The target is a THUMP domain-containing protein from Nitrososphaerota.

Target sequence: MNDPINKLRLVCKLRGRAEVRDEELLSKFLSENWKVNGRIAELDGSTVKLLSLNPSRDEFMLTLNLKKPEHLENLVKSIARECWYIDIYYNFRGDEARRVAETLRIGFEEKGVFELRLSGARLKVSAYPSFKALTVSYRVGWAEVSKNIVLKVHKKLCGAPKSSILSKMMGWRR

Starting minibinder sequence: MKNVLDMSEDELEKFIEKLVSKAMKKAKKSDSDKDKKKIISDLYKELQKIFEEVHSSKKLPEQIKALLNVYLDDLEDYLDNN

In silico complex, binder last:
């Protein structure tokens, strides 16, 4: 039950003029599965927060504390219809950053930016070894979302709960 | 604040590091958990504003966005757990 929560930032570029008030954005854009209260929404352990809505740029920003991968897919499918694109950001730290770097076959010795393809997405990867951090970002629109590219990328970066093998054998752990 | 979009990558990186360092020194001197939380919350808000400006720029390098994401995640973790 205590799977790691993945933290994501989403930057969403609206197709039309932003006529939606901050307090109504989540309730209008998210599926009914989300329990919306103003600028915060919850679904079975996952939390979405609206950080900002910028009408002059037709842009809004979300954070997502993600408990289950299907909640990410639900979220992006709900909002992609309203957006030209969604930029998705991951920030991996410590052992997780090393594992992701190995998965992506990139070096982690110096600061650097890498561009590569994964599961049909063009990833930008920024390595920050002094913080033991690896930031992965990519852009999607409706075409990519409708092909489940976001879920495919997420599973490659974060995997199914592989640590859950040990958790299942040992019972619940903190 | 100074227009962050007019700064070079090096200037902006130093500016961000200075903001973080100043806030961390202030929080370290505080004996009150409530005061520490407020100092960190204020830093988070300030860095979030910078990220919003930087994100919209096509000219600024991904390394600055990554640096901001690292700090924002760390600060959010602190605020969520305190």
């Amino acid at each position: 039950m205590n799977d790691p929560i993945n933290k994501l930032r989403l930057v969403c570029k609206l197709r039309g003029r932003a006529e939606v008030r901050d307090e109504e954005l989540l309730s209008k854009f998210l599926s009914e599965n989300w329990k919306v209260n103003g600028r915060i929404a919850e679904l079975d352990g996952s939390t979405v927060k609206l950080l900002s809505l910028n009408p002059s740029r037709d842009e809004f920003m979300l954070t997502l504390n993600l408990k289950k991968p299907e909640h990410l897919e639900n979220l992006v499918k709900s909002i992609a219809r309203e957006c030209w694109y969604i930029d998705i950001y991951y920030n991996f730290r410590g052992d997780e950053a090393r594992r992701v770097a190995e998965t992506l076959r990139i070096g982690f010795e110096e600061k650097g930016v890498f561009e590569l393809r994964l599961s049909g997405a063009r990833l930008k990867v920024s390595a920050y070894p002094s913080f033991k951090a690896l930031t992965v970002s990519y852009r999607v629109g409706w075409a990519e979302v409708s092909k489940n590219i976001v879920l495919k990328v997420h599973k490659k970066l974060c995997g199914a709960p592989k640590s859950s093998i040990l958790s299942k054998m040992m019972g619940w752990r903190r | 604040m100074k227009n962050v979009l007019d700064m070079s990558e090096d200037e902006l990186e130093k500016f961000i590091e200075k903001l973080v360092s100043k806030a961390m020194k202030k929080a370290k001197k505080s004996d009150s958990d409530k005061d520490k939380k407020k100092i960190i919350s204020d830093l988070y808000k300030e860095l979030q504003k910078i990220f919003e400006e930087v994100h919209s720029s096509k000219k600024l390098p991904e390394q600055i966005k990554a640096l901001l994401n690292v700090y924002l995640d760390d600060l959010e973790d602190y605020l969520d757990n305190n």

All structures and binding outcomes described here are predicted by computation, and none has been measured.

## Step 1: Glu62 and Ala66

In the binder's third helix, Glu62 forms a salt bridge with target Lys124, and Ala66 rests against target Thr135. What happens with Glu62 to Asp and Ala66 to Asn?

Prediction: The pair is expected to hurt, so the starting design remains the parent sequence. The variant cannot be placed reliably on the target, which leaves the cause unknown.

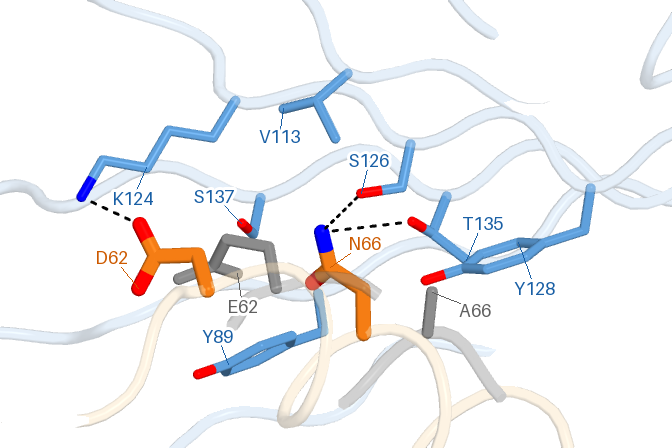
Glu62 to Asp and Ala66 to Asn, with old side chains in gray, new ones in orange and target residues, including Lys124 and Thr135, in blue. Each close-up shows one of several predicted models, with close polar atoms joined by dashes; a bond that most other predictions lack is treated as absent in the text.

## Step 2: Ala66 and Leu67

Next to Ala66, binder Leu67 lies against target Tyr128 and Phe131. How does the design fare with Ala66 to Lys and Leu67 to Met?

Prediction: It is predicted to bind far worse and is dropped. Again there is no trustworthy model of the complex, so crowding of the long lysine near target Thr135 is only a guess.

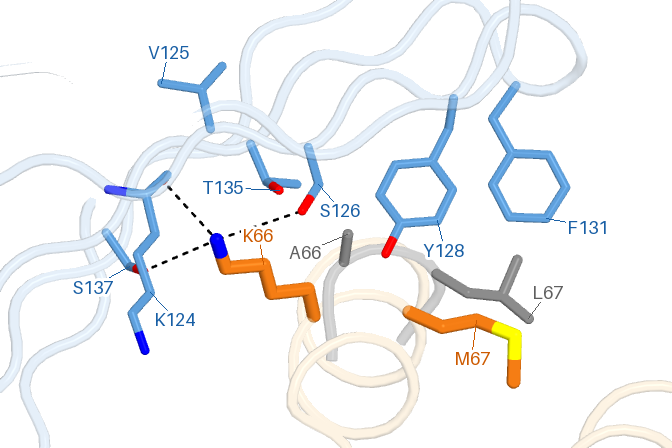
Ala66 to Lys and Leu67 to Met, with target Tyr128, Phe131 and Thr135.

## Step 3: Glu13 and Glu17

On the binder's first helix, Glu13 pairs with target Lys111, while Glu17 grazes target Phe131. What comes of Glu13 to Arg and Glu17 to Asp?

Prediction: Binding is expected to stay about the same, and the parent sequence stands. Arg13 puts a positive charge near target Lys111, Asp17 has no lasting contact, and binder Asp73 settles against target Asn91. The lost salt bridge apparently matters little.

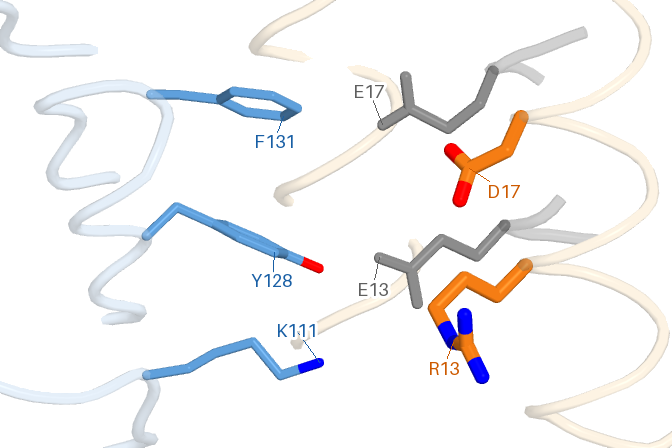
Glu13 to Arg and Glu17 to Asp, with target Lys111, Tyr128 and Phe131.

## Step 4: Tyr44 and Glu53

In the binder's second helix, Tyr44 brushes target Arg9 and Leu51, and Glu53 just reaches target Arg57. What do Tyr44 to His and Glu53 to Asp do?

Prediction: They are expected to help, and both enter the parent sequence. Asp53 makes a salt bridge with target Arg57, though His44 holds no steady contact and binder Glu52 leaves target Met61. The shorter acid may position its charge better, but neither substitution is tested alone.

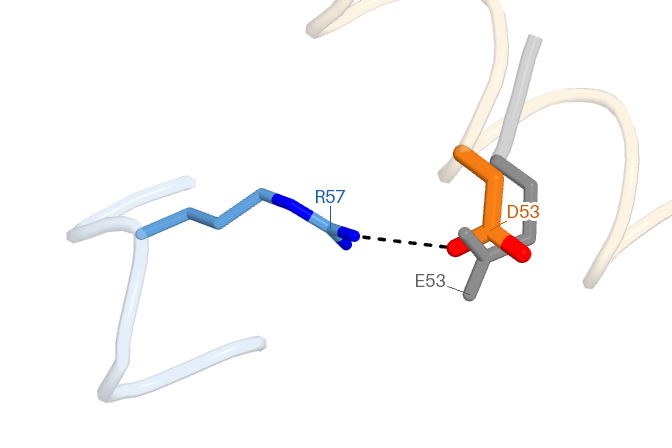
Glu53 to Asp, with target Arg57.

## Step 5: Gln48 and Asp77

Binder Gln48, in the second helix, hydrogen-bonds to the backbone of target Leu51. Asp77, in the third, pairs with target Lys7. Do Gln48 to Thr and Asp77 to Asn help or hurt?

Prediction: The variant is predicted to bind better and becomes the parent sequence. Thr48 sits against target Leu51, and Asn77 hydrogen-bonds to target Lys7. Binder Glu52 bonds to target Asn54 and regains Met61, while binder Glu62 meets target Val113, suggesting a closer fit overall.

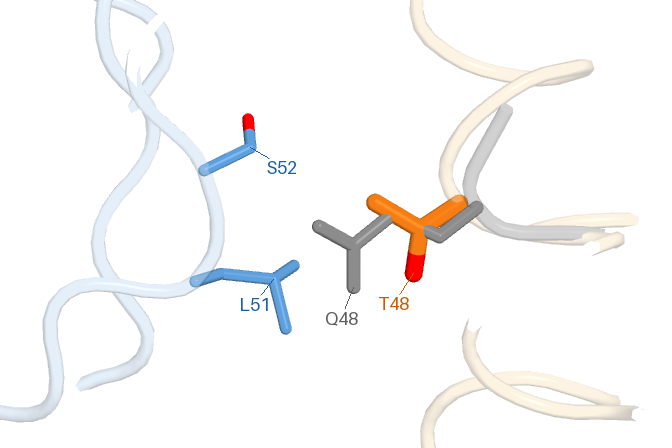
Gln48 to Thr, with target Leu51 and Ser52.

## Step 6: Asp6, Lys28, Val70 and Asp80

Binder Asp6, in a loop, and Lys28, in the first helix, have no stable target partners. On the third helix, Val70 touches target Phe131, and Asp80 skims target Lys49 and Asn65. What follows from Asp6 to Glu, Lys28 to Glu, Val70 to Ile and Asp80 to Glu?

Prediction: The set is expected to help, and all four are carried forward. Ile70 spans target Tyr128, Phe131 and Ala133. Glu80 forms salt bridges with target Lys7 and Lys49 and a hydrogen bond with Asn65. Extra reach at either position could explain the gain.

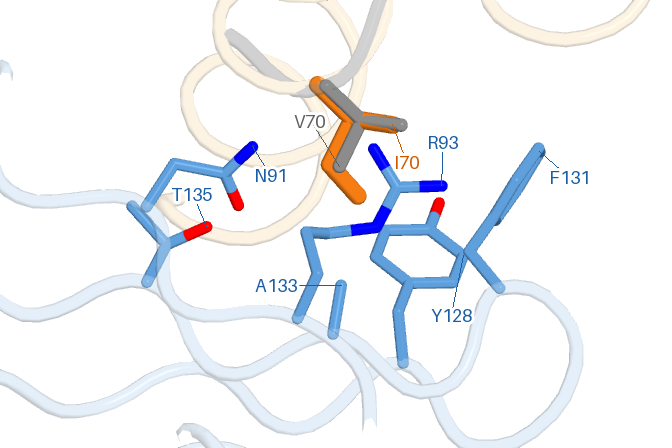
Val70 to Ile, with target Tyr128, Phe131 and Ala133.

## Step 7: Asp53 and Gln63

Binder Asp53 pairs with target Arg57. Gln63, on the third helix, lies against target Lys111 and Val113 and bonds to the backbone of Gly112. What about Asp53 to Glu with Gln63 to Arg?

Prediction: This design is predicted to bind worse and is set aside. Glu53 keeps the salt bridge, but binder Glu76 loses its hydrogen bond to target Thr63. Arg63 touches target Lys111 and Tyr128 without the backbone bond, and repulsion from that lysine may contribute.

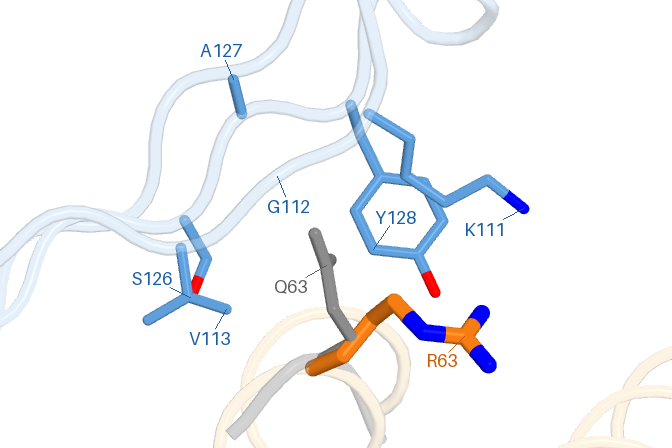
Gln63 to Arg, with target Lys111, Gly112, Val113 and Tyr128.

## Step 8: Thr48 and Glu52

On the second helix, binder Thr48 lightly touches target Ser52 and Met61, and binder Glu52 hydrogen-bonds to target Ser52 and Asn54. Where do Thr48 to Glu and Glu52 to Ala lead?

Prediction: They are expected to hurt, and neither is kept. Glu48 leans on target Leu51 and Met61, but Ala52 loses contact, and binder Asp53 parts from target Arg57. The added packing probably cannot replace the lost polar bonds.

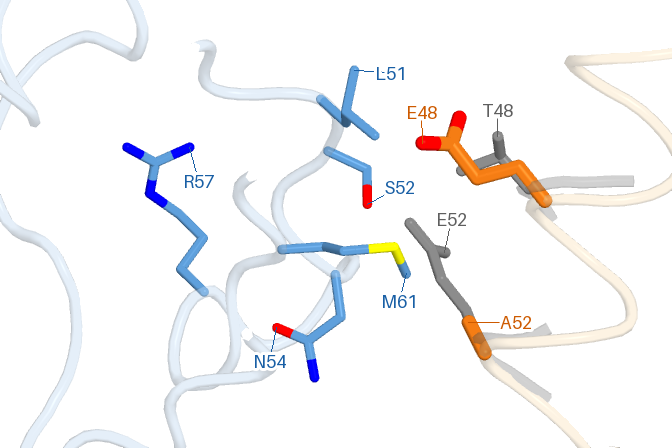
Thr48 to Glu and Glu52 to Ala, with target Leu51, Ser52, Asn54 and Met61.

## Step 9: Glu17 and Gln63

Binder Glu17 now has no steady partner, and Gln63 still bonds to the backbone of target Gly112. How do Glu17 to Ile and Gln63 to Arg fare?

Prediction: Worse binding is predicted, so the parent sequence holds. Ile17 finds no partner either, and binder Ala66 slips off target Tyr128. Arg63 meets that tyrosine, but its missing backbone bond and its charge near target Lys111 are plausible costs.

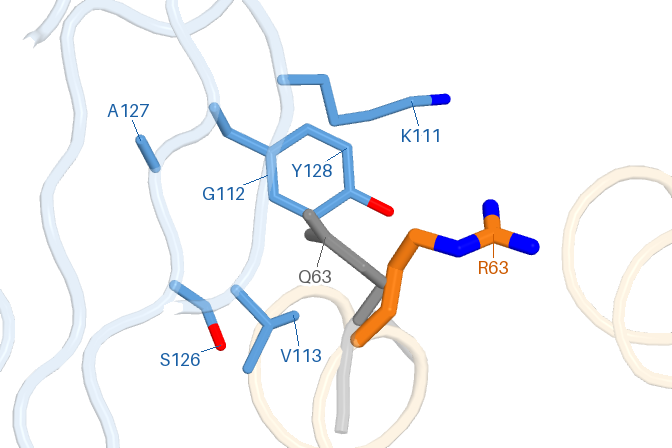
Gln63 to Arg, with target Lys111, Gly112 and Tyr128.

## Step 10: Ser56 and Ile70

Binder Ser56, in the second helix, hydrogen-bonds to target Arg57, and Ile70 covers target Tyr128, Phe131 and Ala133. What is the effect of Ser56 to Ala and Ile70 to Arg?

Prediction: The substitutions are expected to hurt and are discarded. Ala56 touches target Arg57 without bonding. Arg70 gains a backbone hydrogen bond with target Arg93 but brings like charges together, and binder Leu67 loses target Tyr128 and Phe131. A charged residue likely disrupts this hydrophobic patch.

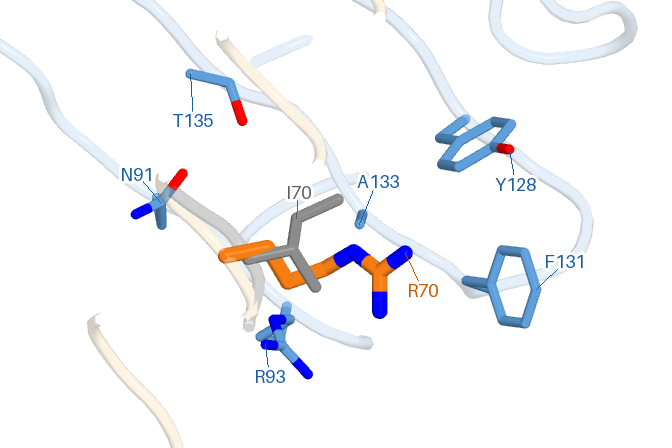
Ile70 to Arg, with target Arg93, Tyr128, Phe131 and Ala133.

## Step 11: Glu13 and Phe51

Binder Glu13 bonds to target Lys111 and Tyr128. Phe51, on the second helix, nestles among target Arg9, Val11, Met61 and Tyr89. What do Glu13 to Tyr and Phe51 to Trp bring?

Prediction: The variant is predicted to bind far worse and is not kept. Tyr13 has no lasting contact, and Trp51 loses target Arg9 while retaining the others. Since step 3 tolerates losing Glu13, the bulkier ring at 51 is the likelier cause.

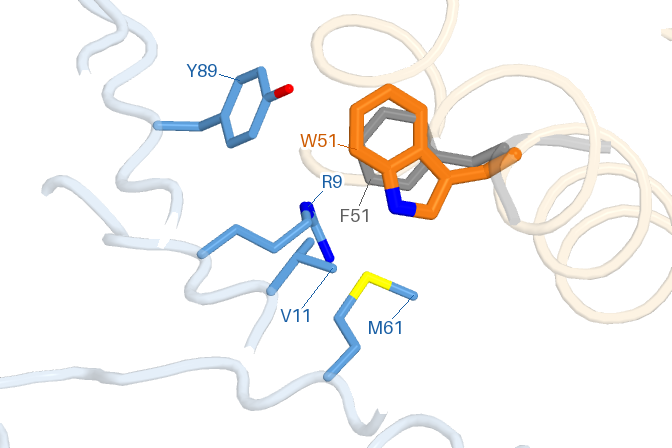
Phe51 to Trp, with target Arg9, Val11, Met61 and Tyr89.

## Step 12: Phe51 and Ala66

Binder Phe51 occupies that same site, and Ala66 touches target Tyr128 and Thr135. What happens with Phe51 to Met and Ala66 to Asn?

Prediction: The pair is expected to hurt greatly, leaving the parent sequence unchanged. Met51 retains only target Met61. Asn66 hydrogen-bonds to target Ser126 and Thr135, but binder Glu62 loses its salt bridge to target Lys124. Both lost ring packing and added bulk at 66 may count.

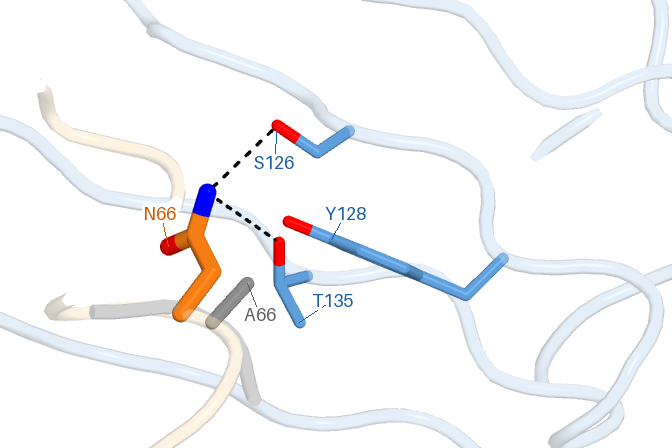
Ala66 to Asn, with target Ser126, Tyr128 and Thr135.

## Step 13: Glu52 and Gln63

Binder Glu52 bonds to target Ser52 and Asn54, and binder Gln63 to target Gly112. How does the interface respond to Glu52 to Lys and Gln63 to Glu?

Prediction: Far worse binding is predicted, and both are dropped. Lys52 only grazes target Ser52 and Leu53, while Glu63 touches target Val113 and makes a backbone hydrogen bond with Tyr128. Binder Asp53 loses target Arg57, perhaps because the nearby lysine disturbs their pairing.

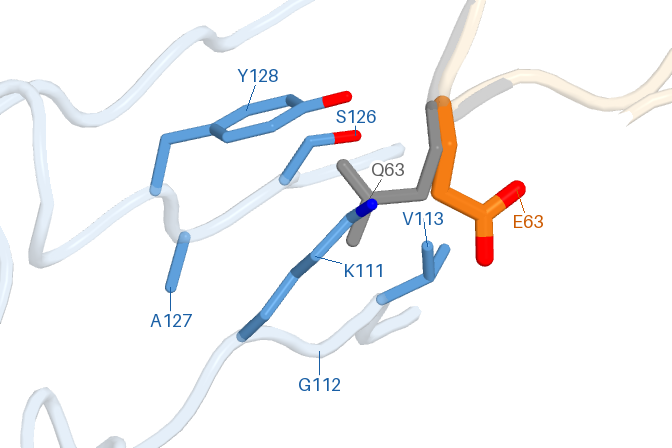
Gln63 to Glu, with target Gly112, Val113 and Tyr128.

## Step 14: Glu76 and Asn77

On the third helix, binder Glu76 pairs with target Arg9 and hydrogen-bonds to Thr63, while binder Asn77 bonds to target Lys7. Do Glu76 to Trp and Asn77 to Glu help or hurt?

Prediction: They are expected to hurt and are left behind. Trp76 spreads over target Lys7, Thr63, Leu64 and Asn65, Glu77 has no stable partner, and binder Glu80 loses its bridge to target Lys49. This basic surface seems to prefer well-placed charges to bulk.

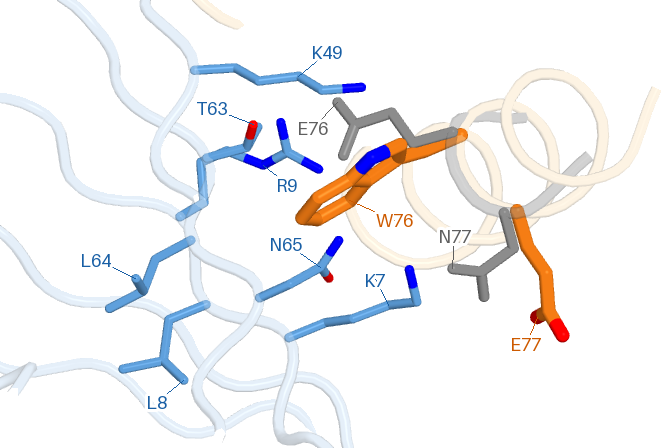
Glu76 to Trp and Asn77 to Glu, with target Lys7, Arg9, Lys49 and Thr63.

## Step 15: Glu17 and Leu72

Binder Glu17 makes no steady contact, and Leu72, on the third helix, lies along target Arg9. What results from Glu17 to Ile and Leu72 to Met?

Prediction: The design is predicted to bind better and becomes the parent sequence. Ile17 stays off the target, Met72 still rests on target Arg9, and binder Gln63 gains a bond to the backbone of target Ala127. These contacts do not clearly explain the gain.

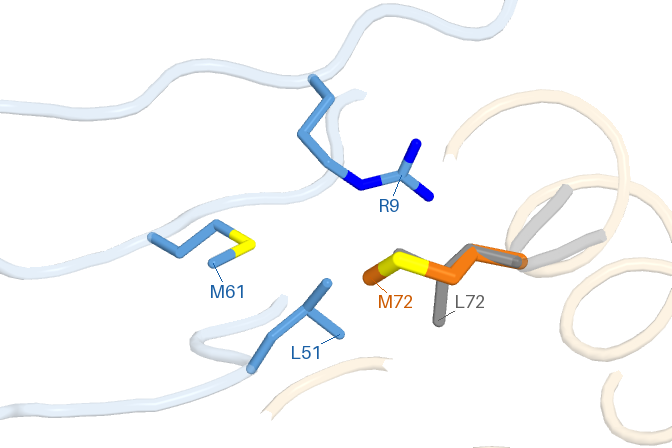
Leu72 to Met, with target Arg9, Leu51 and Met61.

## Step 16: Leu60 and Gln63

Binder Leu60 sits in a loop without a target partner, and Gln63 contacts target Lys111, Val113 and Ala127. What do Leu60 to Pro and Gln63 to Arg do together?

Prediction: Little change in binding is expected, and neither is adopted. Pro60 has no partner, and Arg63 again sits by target Lys111 and Tyr128. Binder Lys65 gains a hydrogen bond and packing with target Tyr89, which may offset any cost of the arginine.

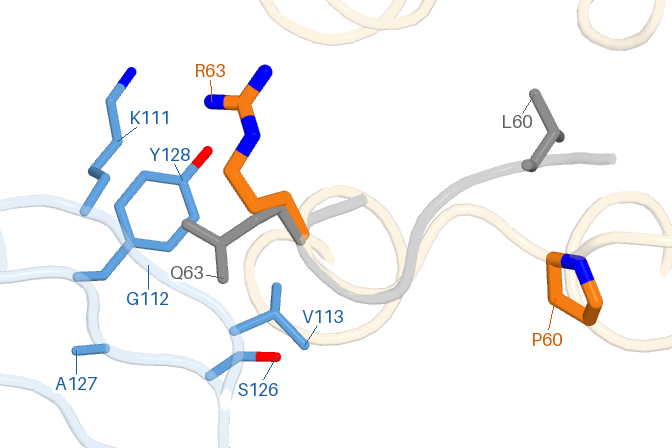
Leu60 to Pro and Gln63 to Arg, with target Lys111, Ala127 and Tyr128.

## Step 17: Gln63 and Asp73

Binder Gln63 bonds to target Ala127. Further along its helix, Asp73 pairs with target Arg9 and touches Lys7 and Asn91. What about Gln63 to Arg with Asp73 to Thr?

Prediction: This combination is expected to hurt, so the parent sequence stays. Arg63 again lacks the backbone bond, and binder Ile70 loses target Phe131. Thr73 hydrogen-bonds to target Arg9 and Asn91, possibly a poor exchange for a salt bridge.

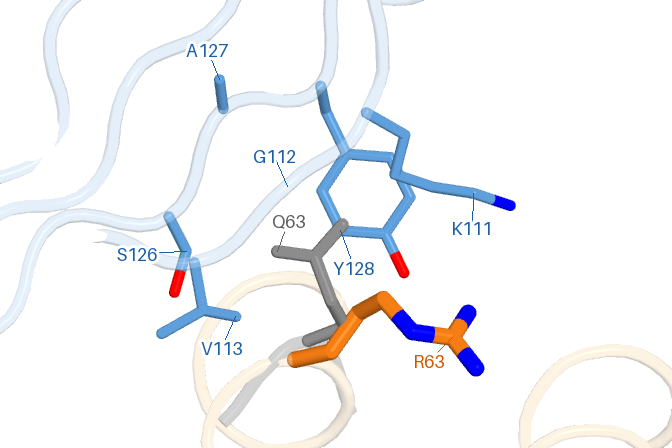
Gln63 to Arg, with target Lys111, Val113, Ala127 and Tyr128.

## Step 18: Phe51 and Glu52

Binder Phe51 rests on target Val11, Met61 and Tyr89, and binder Glu52 bonds to target Ser52. How do Phe51 to Tyr and Glu52 to Lys fare?

Prediction: The variant is predicted to bind far worse and is dropped. Tyr51 keeps only target Met61, Lys52 lies against target Asn54 and Met61, and binder Asp53 again loses target Arg57. The added hydroxyl, the reversed charge or both may be responsible.

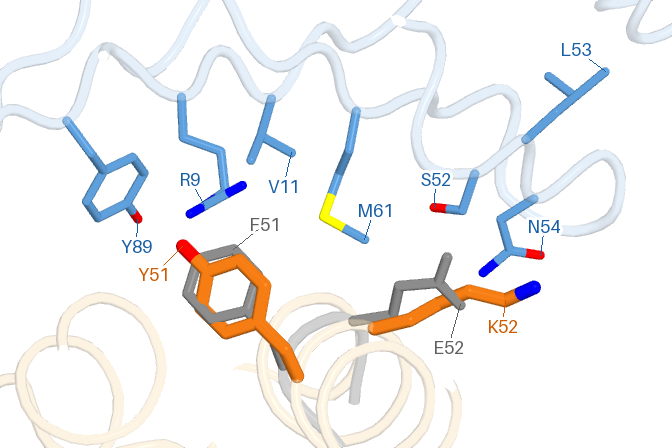
Phe51 to Tyr and Glu52 to Lys, with target Val11, Ser52, Asn54, Met61 and Tyr89.

## What the predictions favor

The best design comes from step 15 and also carries the substitutions of steps 4, 5 and 6. It is predicted to bind far better than the start.

Final sequence: MKNVLEMSEDELEKFIIKLVSKAMKKAEKSDSDKDKKKIISDLHKELTKIFEDVHSSKKLPEQIKALLNIYMDDLENYLENN

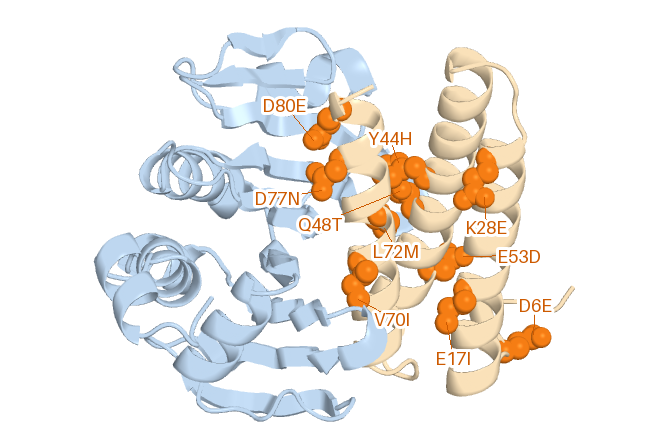
The final complex, with the target in pale blue, the binder in pale orange and side chains that differ from the start as orange spheres.

The binder's second and third helices carry most of the modelled interface. Because substitutions come in groups, the preference at each position is an inference. The predictions favor Phe51 against target Val11, Met61 and Tyr89, hydrophobic Leu67 and Ile70 against target Tyr128 and Phe131, and a small Ala66 at target Thr135.

Around this core, they favor acids facing the target's basic residues: Asp53 for target Arg57, Asp73 and Glu76 for target Arg9, and Glu80 for target Lys7 and Lys49. Binder Glu52, Gln63 and Asn77 supply hydrogen bonds.

On the binder, the predictions argue against replacing Phe51 even with another aromatic, enlarging Ala66, putting arginine at 70, or removing the acids at 52, 73 and 76. Designs with arginine at 63 are at best expected to break even.